# A nanobody against a bacterial YCII-related domain

This site asks a binder to satisfy several kinds of chemistry at once. Charged helical side chains lie beside nonpolar ones, a loop presents a polar glutamine, and a strand offers backbone groups for hydrogen bonding. A nanobody has to cover the nonpolar surface without burying polar groups that then lack a partner.

The target is a bacterial YCII-related domain-containing protein: MLYVLHAYDFTDEQALDRRLAARPHHFEGARQLKANGHFVMGGALLSPEGTMIGSMMVVDFEHEQALRQWLDAEPYVTGQVWEKIDIKPFRQADI

The starting nanobody is: QVQLQESGGGLVQAGGSLRLSCAVSGSLSSFVNVGWYRQAPGKQREFVASITRAGTGIYRDSVKGRFTISRDNAKNTVYLQMNSLKPEDTAVYYCNARRLVFEGTYYLANYWGQGTQVTVSS

Every structure and every effect of a swap described here comes from computation, not experiment. Residues are numbered sequentially along each chain, without an antibody numbering scheme. Each step makes one swap in the running best, initially the starting nanobody, and is compared with it.

## CDR1 and CDR2 beside the target's Asp72

Problem: Imagine a binder that differs from the running best only by Arg53Phe, in CDR2. How would its affinity compare?

Solution: Predicted affinity is roughly unchanged. Arg53 forms a salt bridge with the target's Asp72, whereas phenylalanine finds no lasting contact. A backbone hydrogen bond to the target's Arg68 also passes from the binder's Leu100 to its Ser30. The salt bridge seems dispensable in this design, but with nothing gained, Arg53 stays.

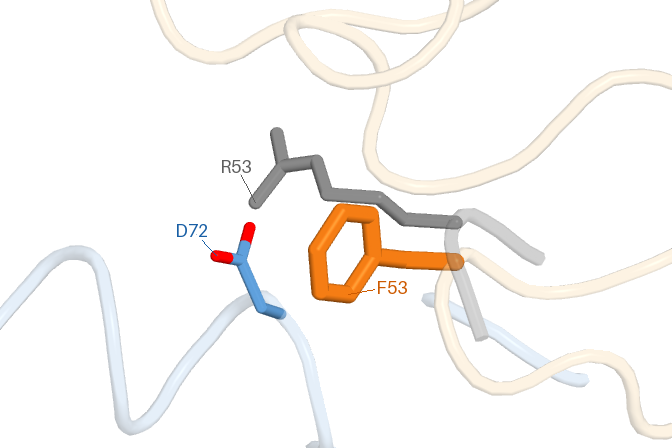
Arg53Phe is shown near the target's Asp72, with the old side chain gray, the new one orange and target residues blue. These views use one predicted model apiece and draw its polar contacts as dashes; the text counts only contacts that most of the models share.

Problem: Does Val32Leu, in CDR1, improve binding, or is it a liability?

Solution: It improves predicted binding. Valine only grazes the target's Leu71, Asp72 and Val77, while leucine rests against Leu71 and Asp72. The longer nonpolar side chain probably closes a gap, outweighing the loss of the binder's Asn33 hydrogen bond to the target's Val77 backbone. Leu32 is carried forward.

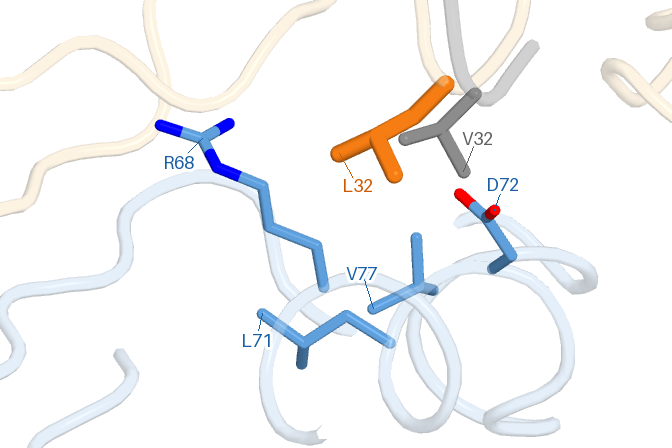
Val32Leu is shown with the target's Arg68, Leu71, Asp72 and Val77.

## CDR3 and the surface around the target's Gln80

Problem: Could Leu108Tyr, in CDR3, strengthen binding?

Solution: No, predicted binding falls sharply. Leu108 lies against the target's Ile85 and shares a backbone hydrogen bond with it. The tyrosine variant has no reliable modelled pose, so whether the ring or its hydroxyl is at fault cannot be read from this step. Leu108 stays.

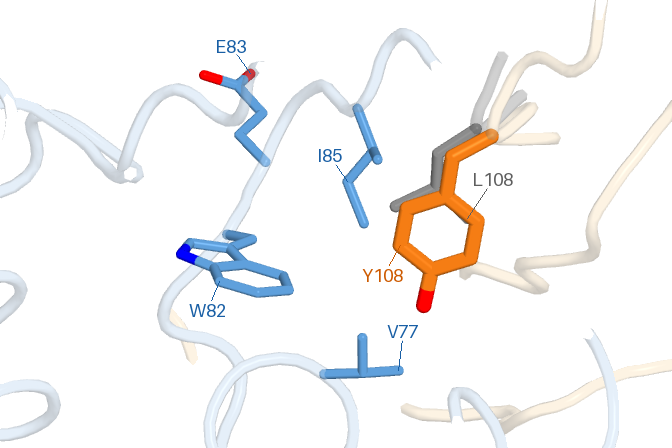
Leu108Tyr is shown with the target's Val77, Trp82, Glu83 and Ile85.

Problem: Is Ser50Tyr, in CDR2, tolerated without loss of affinity?

Solution: No, much of the predicted affinity is lost. Ser50 touches and hydrogen-bonds to the target's Gln80, while the variant cannot be placed with confidence. Tyrosine also has a hydroxyl, but carries it on a large ring that probably has no room here. Ser50 stays.

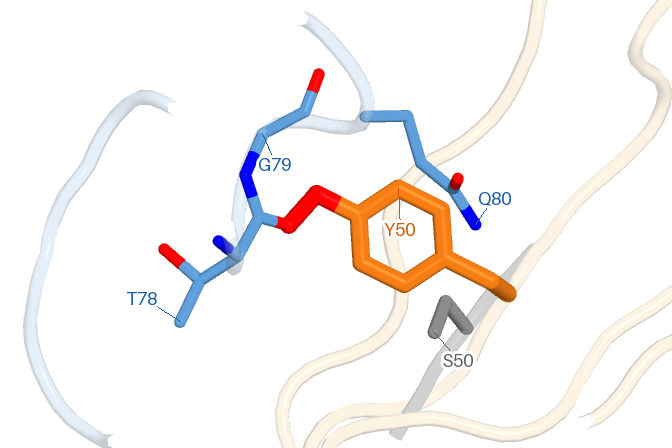
Ser50Tyr is shown with the target's Thr78, Gly79 and Gln80.

Problem: Does Leu100Gln, in CDR3, damage binding?

Solution: It does, and predicted binding suffers. Leu100 lies against the target's Arg68 and Leu71, and its backbone hydrogen-bonds to Arg68. Glutamine still touches both and forms hydrogen bonds with Asp72 and the Arg68 backbone, while the binder's Tyr37 loses its bond to the target's Gln80. The new bonds may not repay the cost of taking an amide out of water and setting it on nonpolar surface. Leu100 stays.

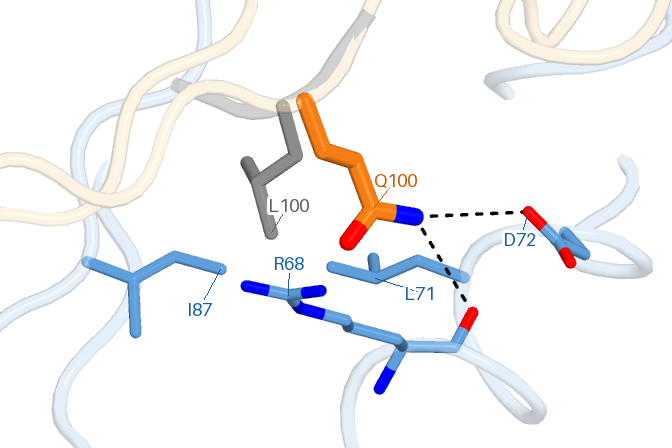
Leu100Gln is shown with the target's Arg68, Leu71, Asp72 and Ile87.

Problem: How would affinity compare if the only difference were Ser50Leu?

Solution: It is predicted to be lower. Leucine still touches the target's Gln80 but cannot make serine's hydrogen bond. Elsewhere, the binder's Leu32 and Tyr37 lose contact with the target's Asp72 and Phe10, respectively. The added bulk may be nudging the surfaces apart. Ser50 stays.

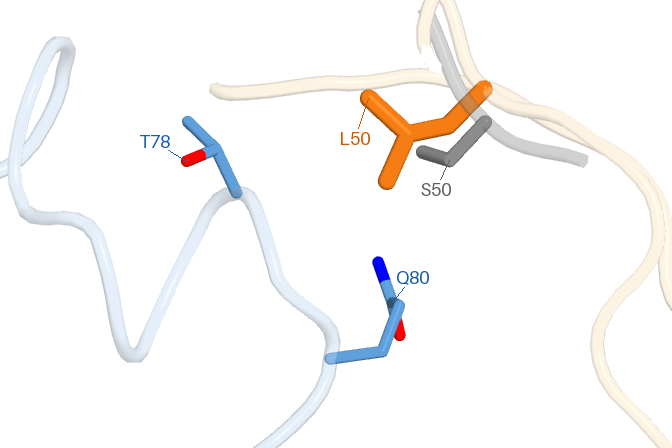
Ser50Leu is shown with the target's Thr78 and Gln80.

Problem: Is Leu108Phe a help to binding or a liability?

Solution: It greatly improves predicted binding. Leucine's contacts center on the target's Ile85, whereas phenylalanine spreads across Val77, Trp82, Glu83, Lys84 and Ile85, though without leucine's backbone hydrogen bond. A flat nonpolar ring appears to suit this broad patch. Since tyrosine differs only by a hydroxyl, that group is the likely cause of its poor result, through crowding or burial without a partner. Phe108 is carried forward.

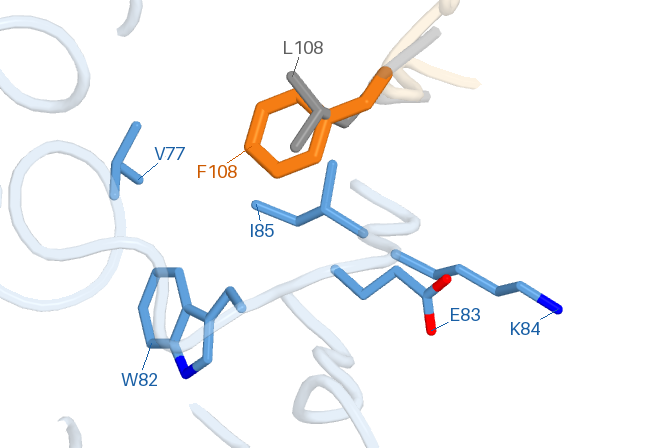
Leu108Phe is shown with the target's Val77, Trp82, Glu83, Lys84 and Ile85.

Problem: Could Asn33Gly, in CDR1, boost binding?

Solution: No, it is predicted to weaken binding greatly. In the running best, Asn33 only brushes the target's Gln80, and glycine makes no persistent contact. The binder's Phe108 slips off the target's Glu83, but other contacts form, so contacts alone do not explain the drop. Glycine's flexibility may loosen CDR1. Asn33 stays.

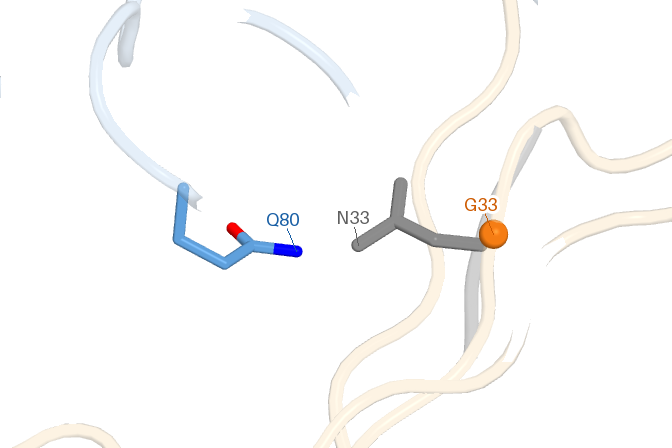
Asn33Gly is shown with the target's Gln80.

Problem: Can the binder take Ser50Arg without losing affinity?

Solution: No, predicted affinity drops steeply. Serine now simply rests against the target's Gln80, and the arginine variant yields no trustworthy pose. A long, charged side chain is probably hard to house where the surfaces come so close. Ser50 stays.

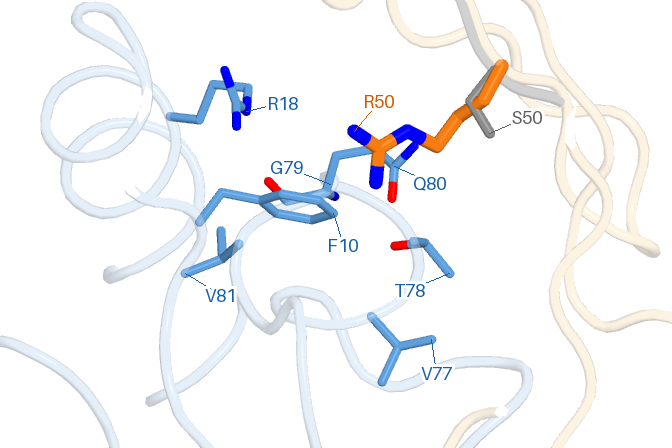
Ser50Arg is laid onto the earlier design's pose, with target residues including Phe10, Arg18, Thr78 and Gln80.

Problem: Does Ser50Gln harm binding?

Solution: It does, severely, in the prediction. Serine's contact with the target's Gln80 gives way to a complex that cannot be modelled with confidence. Glutamine is neutral and able to hydrogen-bond, so polarity alone is not enough. Aromatic, aliphatic, charged and amide replacements all fare worse, which points to size as the shared problem. Ser50 stays.

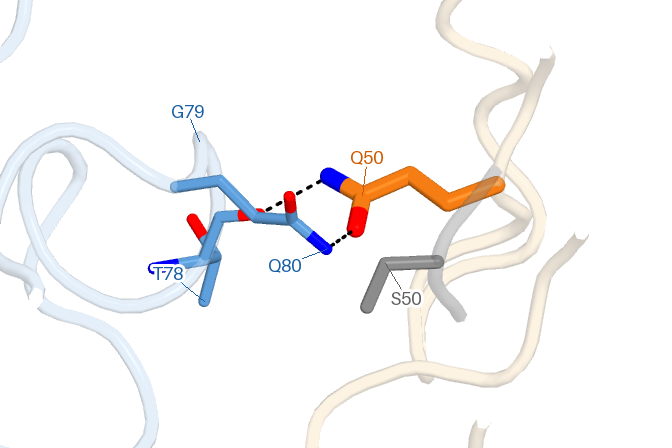
Ser50Gln is shown with the target's Thr78, Gly79 and Gln80.

## CDR3 along the target's helix and strand

Problem: With Phe108 in place, how would a version carrying Leu100Gln compare?

Solution: Its predicted affinity is far lower. Leucine still covers the target's Arg68 and Leu71, but this time the glutamine variant has no dependable pose. Both backgrounds favor leucine, consistent with a need for nonpolar contact, though the contacts do not show why the penalty grows. Leu100 stays.

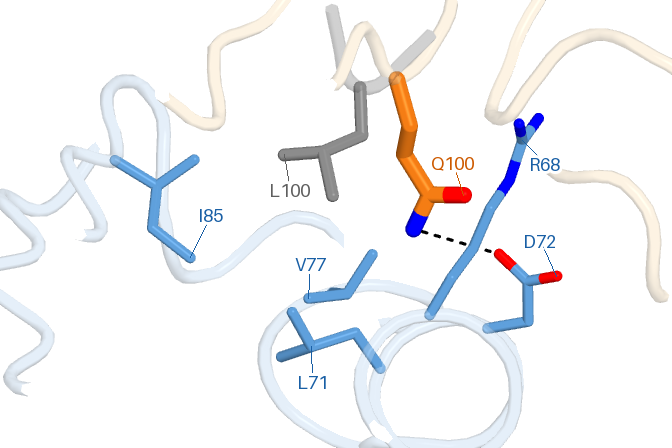
Leu100Gln is shown with the target's Arg68, Leu71, Asp72, Val77 and Ile85.

Problem: Does Tyr106His, in CDR3, improve binding or detract from it?

Solution: It is a major liability for predicted binding. Tyr106 lies against the target's Glu64 and Ile87, hydrogen-bonds to Glu64 and pairs its backbone with that of Ile87. With histidine, no convincing pose emerges. The shorter, more polar ring may be unable to cover Ile87 while reaching Glu64. Tyr106 stays.

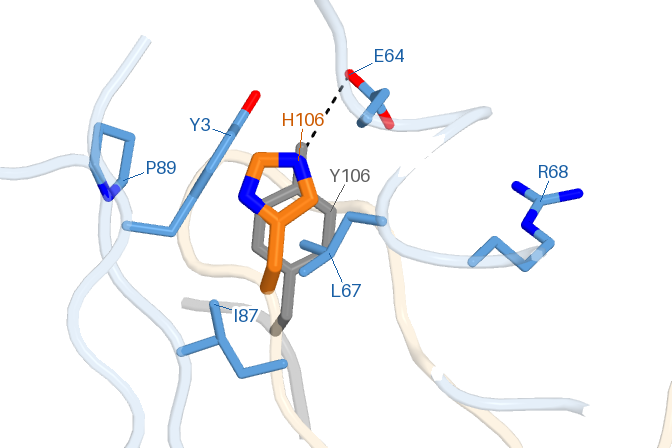
Tyr106His is shown with target residues including Glu64, Leu67, Arg68 and Ile87.

Problem: Could Phe108Gln tighten binding?

Solution: No, predicted binding is much weaker. The ring's broad contact with the target's Val77 and Trp82 through Ile85 is exchanged for contact with Phe10 and Val77, plus hydrogen bonds to the backbone of Val77, Trp82 and Glu83. The pose shifts, and the binder's Phe47, Ser50 and Thr52 lose their contacts with the target's Gln80 or Thr78. Hydrogen bonds appear to be a poor substitute for the ring's fit. Phe108 stays.

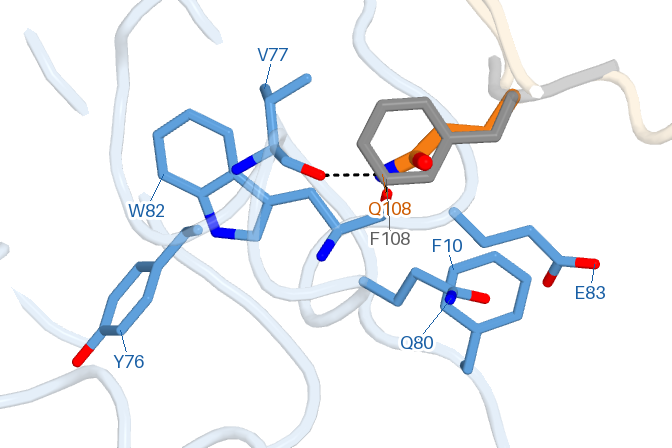
Phe108Gln is shown with the old binder laid onto the new pose, near target residues including Phe10, Val77, Trp82 and Glu83.

Problem: Is Tyr106Leu tolerated with affinity intact?

Solution: No, the predicted loss is large. Leucine keeps the contact and backbone pairing with the target's Ile87 and touches Arg68, but gives up both the contact and the hydrogen bond with Glu64. The binder's Leu100 also loses its backbone bond to Arg68. Holding the strand alone seems insufficient. Tyr106 stays.

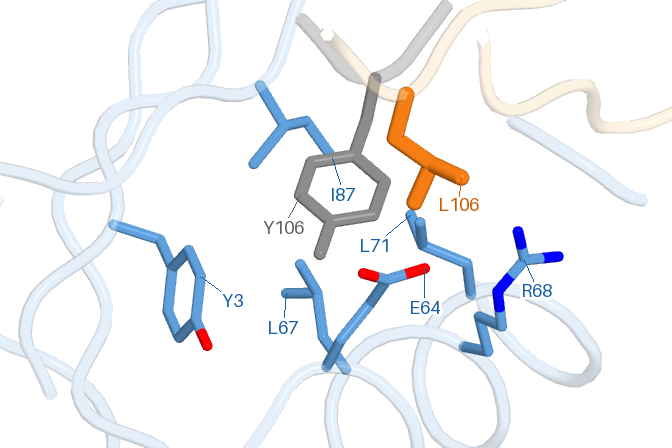
Tyr106Leu is shown with target residues including Glu64, Arg68, Leu71 and Ile87.

## CDR2 and CDR3 across the site

Problem: Does Thr52Pro, in CDR2, damage binding?

Solution: It does not, and predicted binding improves. Threonine and proline both rest on the target's Thr78, so the local contact does not explain the gain. The binder's Leu32 now touches the target's Val77, and its Asn33 regains the hydrogen bond to that residue's backbone. Other contacts disappear, including the binder's Arg98 bond to the target's Gln80. Proline may stiffen CDR2 in a shape that seats the neighboring loop well. Pro52 is carried forward.

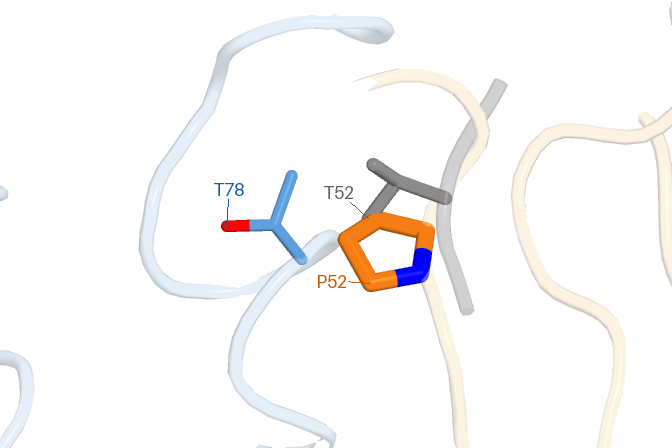
Thr52Pro is shown with the target's Thr78.

Problem: Now that Pro52 is present, how would Tyr106Leu affect affinity?

Solution: Predicted affinity is again far lower. Leucine keeps its hold on the target's Ile87 and this time touches Leu67, but Glu64 is abandoned once more. The binder's Leu32 and Asn33 also lose the target's Val77. The repeat supports the inference that tyrosine's reach from strand to helix matters. Tyr106 stays.

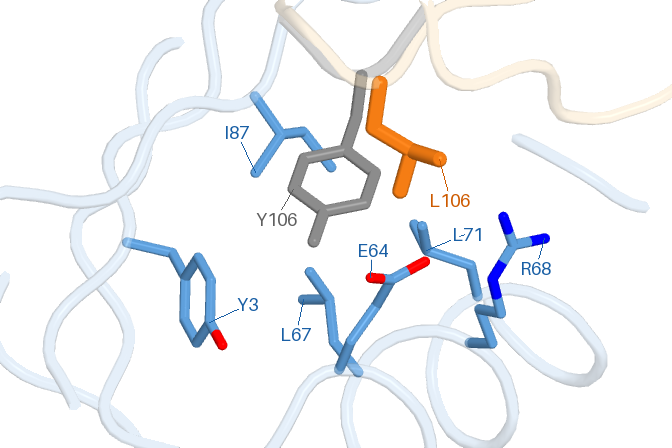
Tyr106Leu is shown with target residues including Glu64, Leu67, Arg68 and Ile87.

Problem: Is Arg53Tyr an asset or a liability?

Solution: It is a liability for predicted binding. Arg53 lies against the target's Asp72 and forms a salt bridge with it, while tyrosine makes no stable contact. The binder's Leu100 loses the target's Arg68, although its Ser29 and Leu32 pick that residue up. Phenylalanine removes the same bridge at no evident cost in the starting design, so the difference may reflect the changed background or the hydroxyl. Arg53 stays.

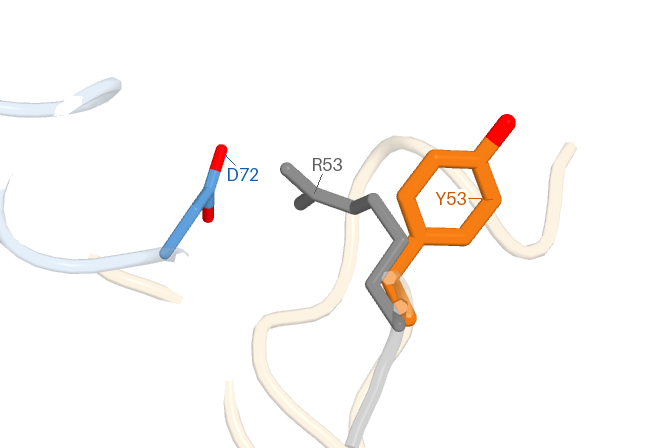
Arg53Tyr is shown with the target's Asp72.

Problem: Could Thr105Gly, in CDR3, increase binding?

Solution: No, predicted binding stays about level. Thr105 touches the target's Asp86 and Lys88 and hydrogen-bonds to Asp86 and the Ile87 backbone, whereas glycine only skims Ile87 and Lys88. The binder's Tyr107 moves in to touch Asp86 and hydrogen-bond to Lys88, which may compensate. Thr105 stays.

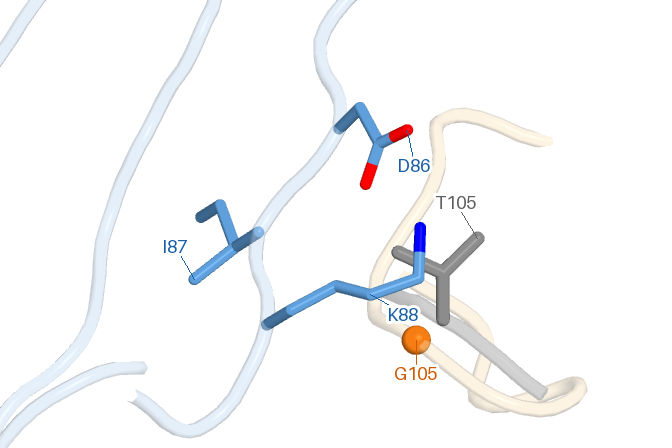
Thr105Gly is shown with the target's Asp86, Ile87 and Lys88.

## The whole interface

The best design overall carries Val32Leu, Leu108Phe and Thr52Pro. It has a confidently modelled interface and is predicted to bind far better than the starting nanobody.

Its sequence is: QVQLQESGGGLVQAGGSLRLSCAVSGSLSSFLNVGWYRQAPGKQREFVASIPRAGTGIYRDSVKGRFTISRDNAKNTVYLQMNSLKPEDTAVYYCNARRLVFEGTYYFANYWGQGTQVTVSS

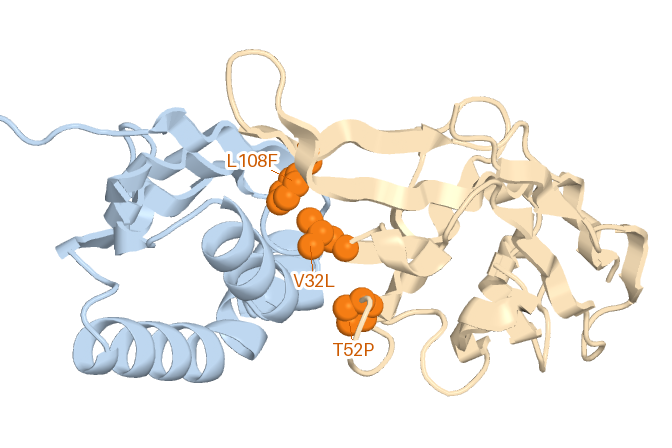
The whole final complex is shown with the target pale blue, the binder pale orange and the side chains that differ from the start as orange spheres.

The predictions favor a binder anchored by CDR3. Position 108 wants a nonpolar ring without a hydroxyl, lying along the target's Trp82 through Ile85. Position 106 wants tyrosine, spanning the target's Ile87 and Glu64, and position 100 favors leucine against the target's Arg68 and Leu71.

In the other loops, the predictions favor leucine at 32 near the target's Asp72 and Val77, asparagine at 33, a small serine at 50 beside the target's Gln80, and proline at 52 on the target's Thr78. Arginine at 53 is worth keeping, although its value may depend on the background, while position 105 can do without its side chain.

The computed results argue against bulk at 50, glycine at 33, histidine or leucine at 106, tyrosine at 108, and glutamine at 100 or 108. At those last two positions, well-fitted nonpolar contact is predicted to be worth more than added hydrogen bonds.